The target was a palmitoyl-protein hydrolase from Protostomia.

Target sequence: MSLGAVHVINPQKQLCSAIVICLHGSGDTGQGFLDWMKFLVGDFSLPHIKFYFPTAPLRPYTPLGGEMSNVWFDRHSITPDVPEHTETLDSIGKVMKEFINKISKNNNVSPNRIIIGGFSMGGALALHTAYRFNPGLAGAFTMSSFLNNGSVTLKEPKSTTTPLYMFHGDKDTMVPISWGEKTFQDLQKIGIKAEFMPIKNAMHELKKNEILHLLEWIQKILPEEHI

Starting minibinder sequence: EFIETESKSGKSVKLMRELIKELADLLIKNEGKKSEKEIAEEFIKKQKGKNKDLTPQQLIGIAFQAIEEAEERLLEKKK

The two are predicted to dock like this:
Amino acid sequence: MSLGAVHVINPQKQLCSAIVICLHGSGDTGQGFLDWMKFLVGDFSLPHIKFYFPTAPLRPYTPLGGEMSNVWFDRHSITPDVPEHTETLDSIGKVMKEFINKISKNNNVSPNRIIIGGFSMGGALALHTAYRFNPGLAGAFTMSSFLNNGSVTLKEPKSTTTPLYMFHGDKDTMVPISWGEKTFQDLQKIGIKAEFMPIKNAMHELKKNEILHLLEWIQKILPEEHI
Amino acid sequence: EFIETESKSGKSVKLMRELIKELADLLIKNEGKKSEKEIAEEFIKKQKGKNKDLTPQQLIGIAFQAIEEAEERLLEKKK
């Protein structure tokens, strides 16, 4: 199983010294997520950072009655109260490891200069990647995301060193903020240095102020420095 | 190996902004006459047939953003 189209925003300068991977929500694409961010804040390119917006493979999605959708992994249902879909999660984990290794080599950027994050299930994959599949990343971020109760990532993390920033709309009716808050607390309990920012009056959506804050945090974690 | 596609044109961004503005205008014109949900659903259904390049997630996002924009504009008019 392989990724769909991979969209990028190249650094403003020729030399790339950092990477940000942005994982879209269920049923979206890398282009869709990129366009959404650009709509909210305009051109967000930076001098030294290459942004990657990969597209999830098409796969049957159980919450949609088995319909084909661009999703990173399957779910038994959209709630933390069911087991993770381990087979598809482990499958996409291998794909993400290969993707990160390839972009690290192609751009000559160490994994400790790579941030991974995403919206909704894309944020959940970012957590699984940063703390189980690919330790040693520079940072992780999530937007309106949750982990299933008893997640393997919570029970058996490979690393807890990557700093985390979580955003969540306080009016989100599709993924209630309490699910994000519980995930945040569970991640803190296993030693992850995390921050949590509720987004006032936001539903299951992205807000401009959220993206502006994210861009500030990214630049703090990945400053323009000579390597 | 995968192929990297550099984002150049904002055609989809321009379309999203146009649709958000159009829907917000409809919501304002119909304040108190029809529910926001009903207006947004009819609009999105029409756009789905017209703009096949828009994903379901993009359409949902357009609806949420338009509702917020309409509510802000109505609140500002009352000041």

All structures and binding outcomes here were predicted by computation, and none was measured.

## Round 1: Position 61

Replacing G with Q at position 61, in the binder's third helix, gave a better predicted binder, which became the reference. The glycine had only grazed target W36, whereas the glutamine rested against it, and binder M16 lost its own contact with that tryptophan. The added side chain probably filled space that glycine had left empty.

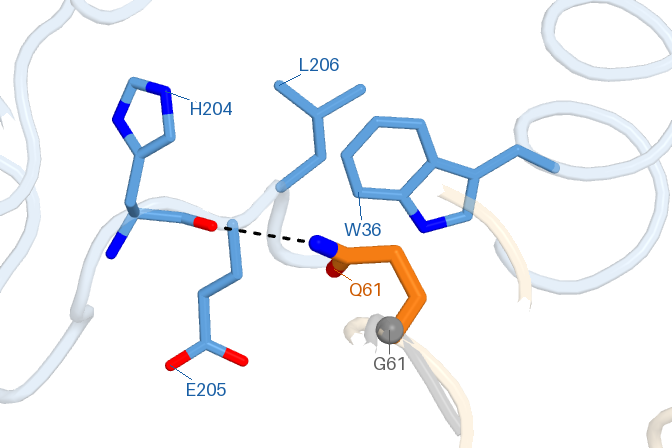
G to Q at position 61, with the old side chain in gray, the new one in orange, and target W36, H204, E205 and L206 in blue. Only one of the repeated predictions is pictured each time, with dashes for its possible hydrogen bonds; the text goes by what most predictions agree on, which may be fewer bonds.

## Round 2: Position 12

S to M at position 12, in the first helix, left predicted affinity about the same and was not kept. The methionine still touched target D35 but lacked the serine's hydrogen bond to it, suggesting that this bond contributed little.

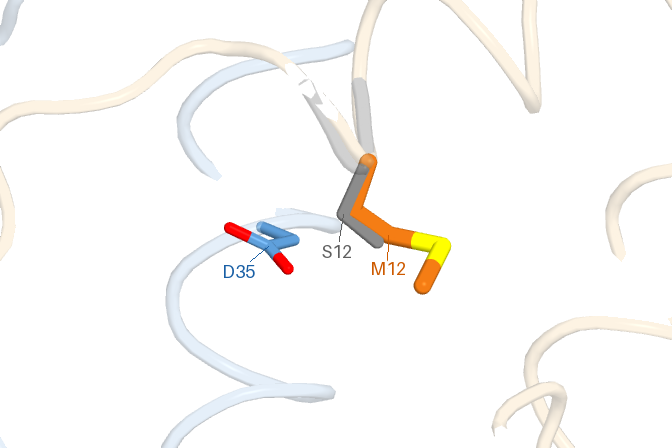
S to M at position 12, beside target D35.

## Round 3: Position 16

M to F at position 16, in the first helix, brought a large predicted gain and was carried forward. The methionine had no stable target contact in the reference, while the phenylalanine lay against target D35, W36 and F39. A broad, rigid ring plausibly suited this largely aromatic patch better than a flexible chain.

Nearby contacts shifted too. Binder Q58 gained a hydrogen bond to the backbone of target G32, binder I62 met target W36, and binder Q65 moved from target F39 to W36. Binder V13 lost touch with target D35.

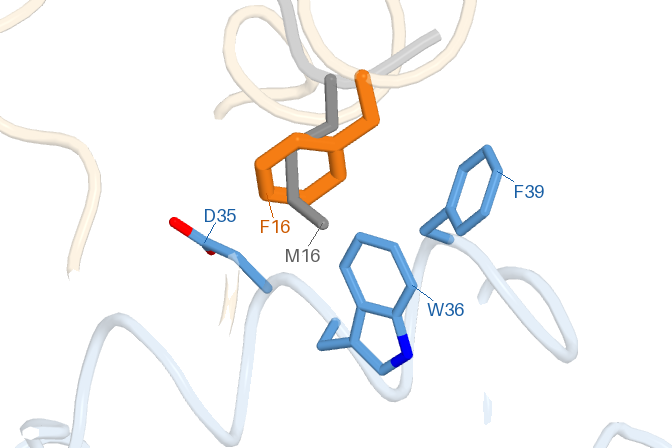
M to F at position 16, with target D35, W36 and F39.

## Round 4: Position 68

E to Y at position 68, in the third helix, was predicted to be harmful, so the reference stood. The glutamate had formed a salt bridge with target K207, which the uncharged tyrosine hardly reached. Binder Q58 and Q61 also lost hydrogen bonds to target G32 and W36, respectively, and binder Q65 came away from W36. Removing the charge pair was the likeliest cause.

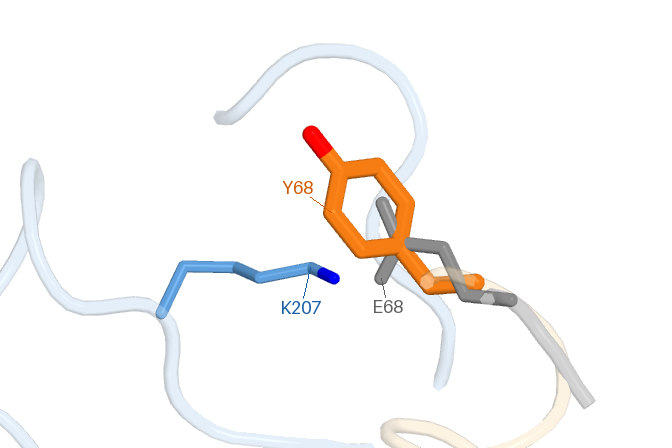
E to Y at position 68, near target K207.

## Round 5: Position 2

F to Y at position 2, in the binder's N-terminal loop, made little predicted difference and was set aside. Both rings sat against target V6, F99 and K102, so the extra hydroxyl seemed to be tolerated without adding anything useful.

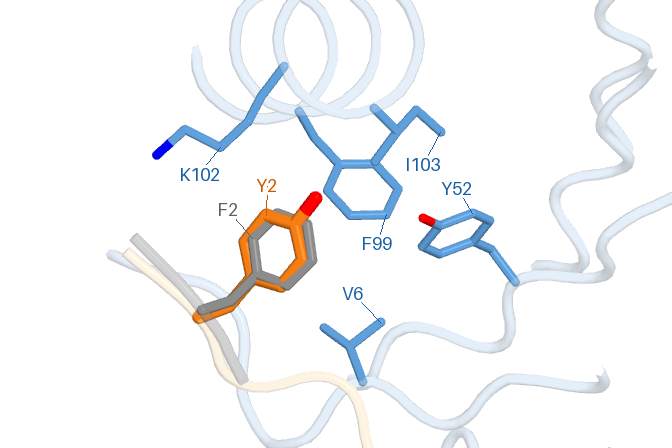
F to Y at position 2, among target V6, Y52, F99, K102 and I103.

## Round 6: Position 17

R to V at position 17, in the first helix, was expected to reduce affinity and was dropped. Either residue touched target F39. Elsewhere, binder Q58 lost its snug fit against target G32, while binder E1 gained a salt bridge to target K102 and binder Q57 a hydrogen bond to the backbone of target H204. These mixed changes did not explain the loss, though short, branched valine generally suits a helix less well than arginine.

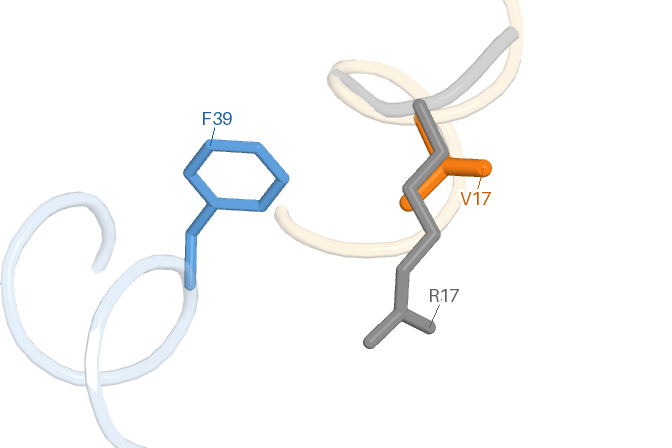
R to V at position 17, next to target F39.

## Round 7: Position 64

F to M at position 64, in the third helix, produced a far poorer predicted binder, and the phenylalanine stayed. The methionine met the same target residues, M203 and E205, and binder E1 even gained a salt bridge to target K102. The contacts alone therefore did not account for so large a drop. A flat aromatic ring may have covered this target loop more fully than a thin, flexible chain could.

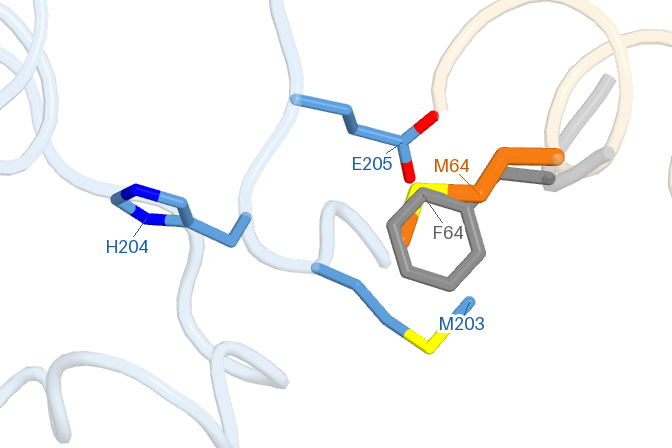
F to M at position 64, with target M203, H204 and E205.

## Round 8: Position 55

T to K at position 55, in the loop before the third helix, was a predicted loss and was not adopted. The threonine had hydrogen-bonded to target D28. The lysine lay along target D28 and T29, but formed neither that bond nor a salt bridge, and binder Q58 lost its hold on target G32. A short side chain with a well-placed hydroxyl apparently served better than a positive charge that was merely nearby.

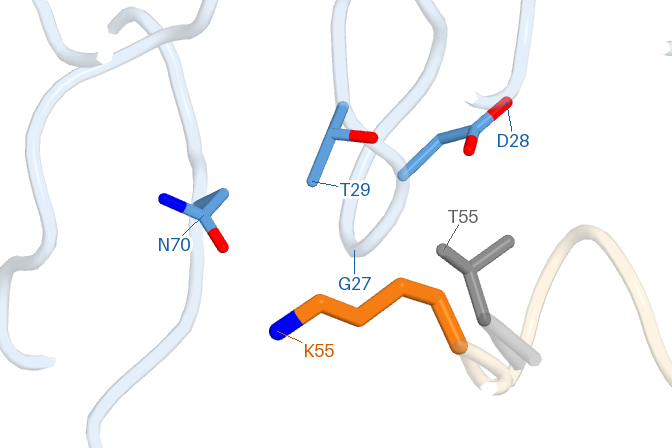
T to K at position 55, with target G27, D28, T29 and N70.

## Round 9: Position 5

T to W at position 5, in the N-terminal loop, was predicted to be neutral, leaving the reference unchanged. The tryptophan added contact with target A5 while retaining contact with H7 and the backbone hydrogen bonds to V6 and V8. This stretch probably relied on main-chain pairing, which either side chain allowed.

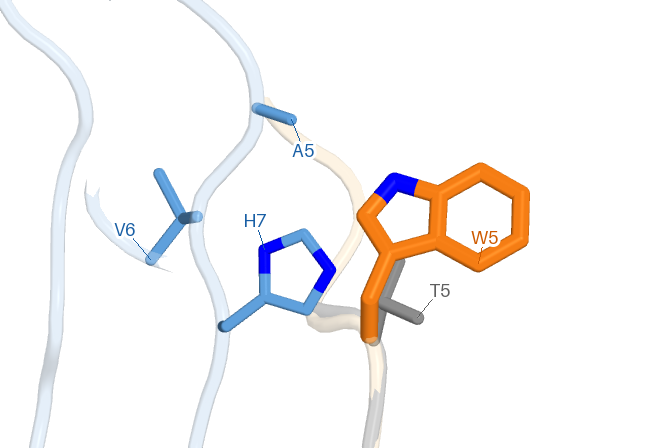
T to W at position 5, alongside target A5, V6 and H7.

## Round 10: Position 16

F to L at position 16 gave a poorer predicted binder, so F16 was retained. The leucine still reached target D35, W36 and F39, but binder Q65 slipped back from W36 to F39. The hydrogen bonds from binder Q58 to target G32 and from binder Q61 to target W36 also disappeared. With both leucine and methionine falling short, the site seemed to need the ring's size and shape as well as hydrophobicity.

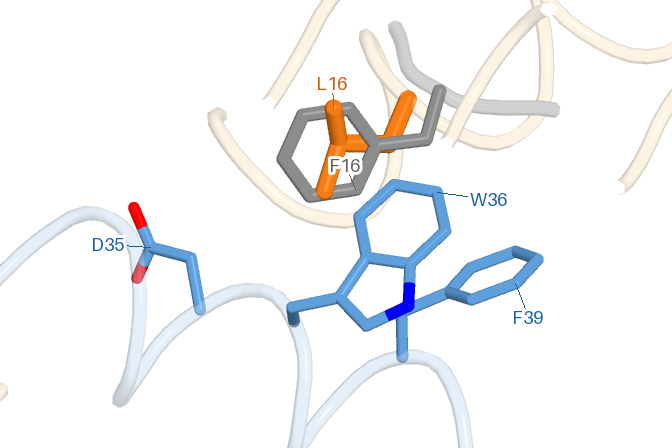
F to L at position 16, with target D35, W36 and F39.

## Round 11: Position 12

S to N at position 12 was predicted to be harmless but no improvement, and the serine remained. The asparagine gave up the serine's hydrogen bond and contact with target D35, while the backbone of binder K11 picked up a hydrogen bond to that aspartate. As with methionine, the serine's bond appeared dispensable.

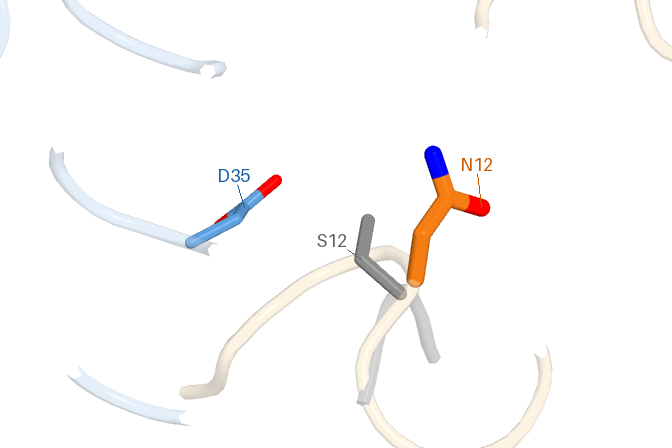
S to N at position 12, near target D35.

## Round 12: Position 57

Q to W at position 57, near the start of the third helix, was expected to enhance affinity, and this design became the reference. The glutamine had touched target D28 and F119. The tryptophan kept those partners, extended to target G27, F33, W36 and L206, and made a main-chain hydrogen bond with G27. Its large ring probably filled a mostly hydrophobic recess that glutamine had only partly occupied.

Around it, binder T55 gained a hydrogen bond to the backbone of target G27, and binder P56 settled against the same glycine. Binder Q61 traded its hydrogen bond with target W36 for one with the backbone of target H204.

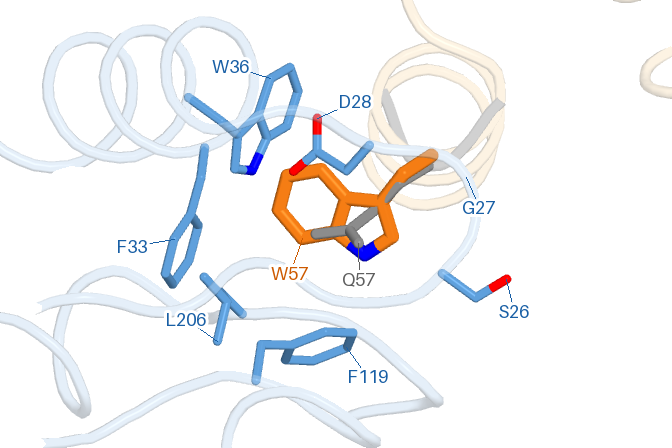
Q to W at position 57, among target S26, G27, D28, F33, W36, F119 and L206.

## Round 13: Position 8

K to R at position 8, in the N-terminal loop, left predicted binding essentially unchanged and was not taken up. The lysine had only brushed target K38, and the arginine made no lasting contact, so there was apparently little to gain or lose.

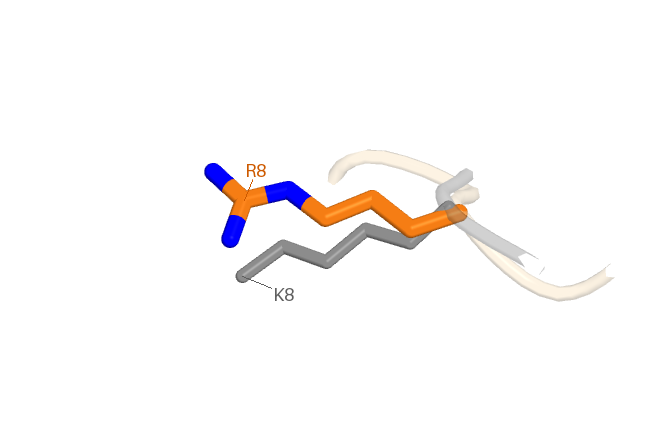
K to R at position 8, with no target residue close enough to draw.

## Round 14: Position 78

K to A at position 78, at the far end of the third helix, brought neither a predicted gain nor a loss, and the reference stood. Neither residue engaged the target, consistent with a position outside the interface.

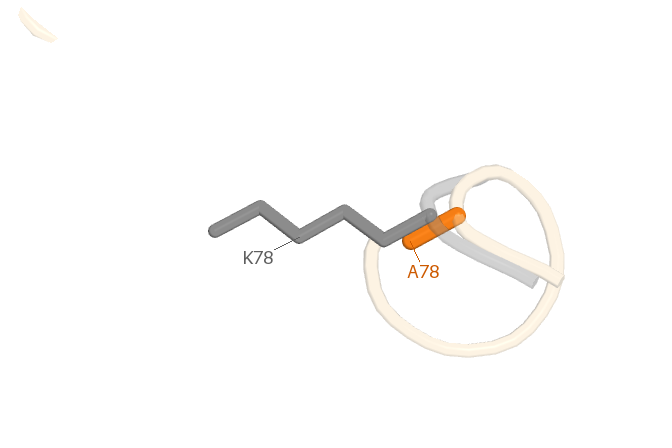
K to A at position 78, with no target residue near enough to show.

## Round 15: Position 64

F to Y at position 64 gave a comparable predicted binder and was not carried forward. The tyrosine preserved the contacts with target M203 and E205 and added one with H204. Set against the large predicted loss with methionine, this supported the idea that the aromatic ring was what mattered.

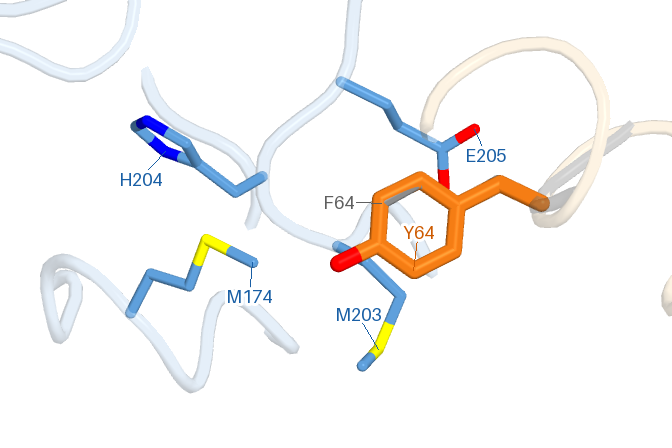
F to Y at position 64, with target M174, M203, H204 and E205.

## Round 16: Position 13

V to H at position 13, in the first helix, had little effect on predicted affinity, so the valine stayed. The histidine kept the contact with target F39, reached K38 and hydrogen-bonded to the backbone of D35. Meanwhile, binder S12 sat less closely against target D35, and binder T55 lost its hydrogen bond to target G27. The gains and losses may have cancelled.

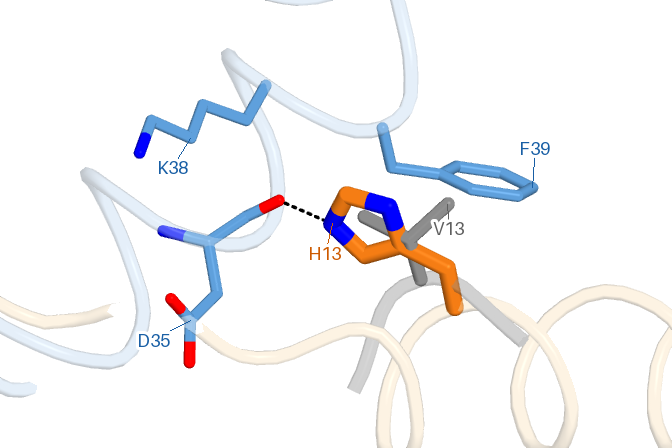
V to H at position 13, with target D35, K38 and F39.

## Round 17: Position 17

R to M at position 17 was predicted to be harmless, without displacing the reference. The methionine leaned on target F39 as the arginine had. Taken with the valine result, this suggested that a long, helix-friendly side chain mattered more here than a positive charge.

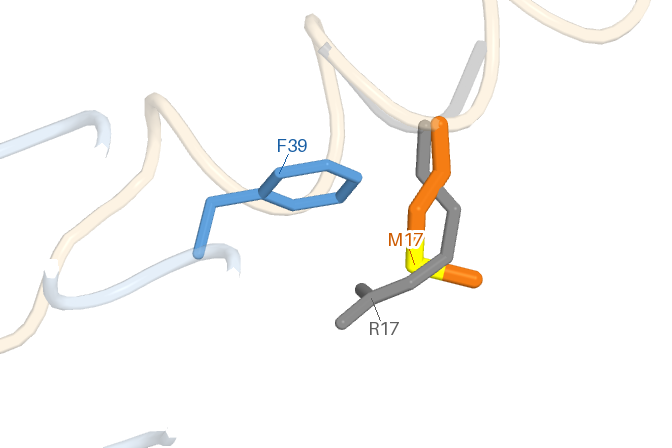
R to M at position 17, beside target F39.

## The resulting design

The best design was the reference from round 12, a far better predicted binder than the start, with a confidently modelled interface. It carried three replacements: G to Q at position 61, M to F at position 16 and Q to W at position 57.

Final sequence: EFIETESKSGKSVKLFRELIKELADLLIKNEGKKSEKEIAEEFIKKQKGKNKDLTPWQLIQIAFQAIEEAEERLLEKKK

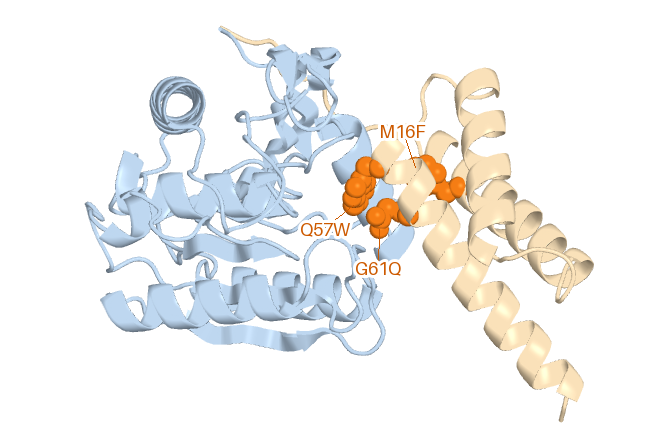
The whole final complex, with the target in pale blue, the binder in pale orange and the side chains that differ from the start as orange spheres.

## What the predictions favored

The predictions favored a binder that surrounded target W36, with phenylalanine at position 16 spanning W36 and F39, tryptophan at 57 reaching F33, F119 and L206, and glutamine rather than glycine at 61. They also favored an aromatic ring, F or Y, at 64 against target M203 and E205, and a long side chain, R or M, at 17 beside target F39.

The preferred polar partners were threonine at 55 for target D28 and glutamate at 68 for target K207. The N-terminal loop paired with the backbone of target V6 and V8, and binder positions 2, 5, 8, 12, 13 and 78 tolerated the replacements tried without benefit.

The predictions argued against methionine or leucine at 16, methionine at 64, valine at 17, lysine at 55 and tyrosine at 68. Touching the same target residues was often not enough, and side-chain shape appeared to matter as well.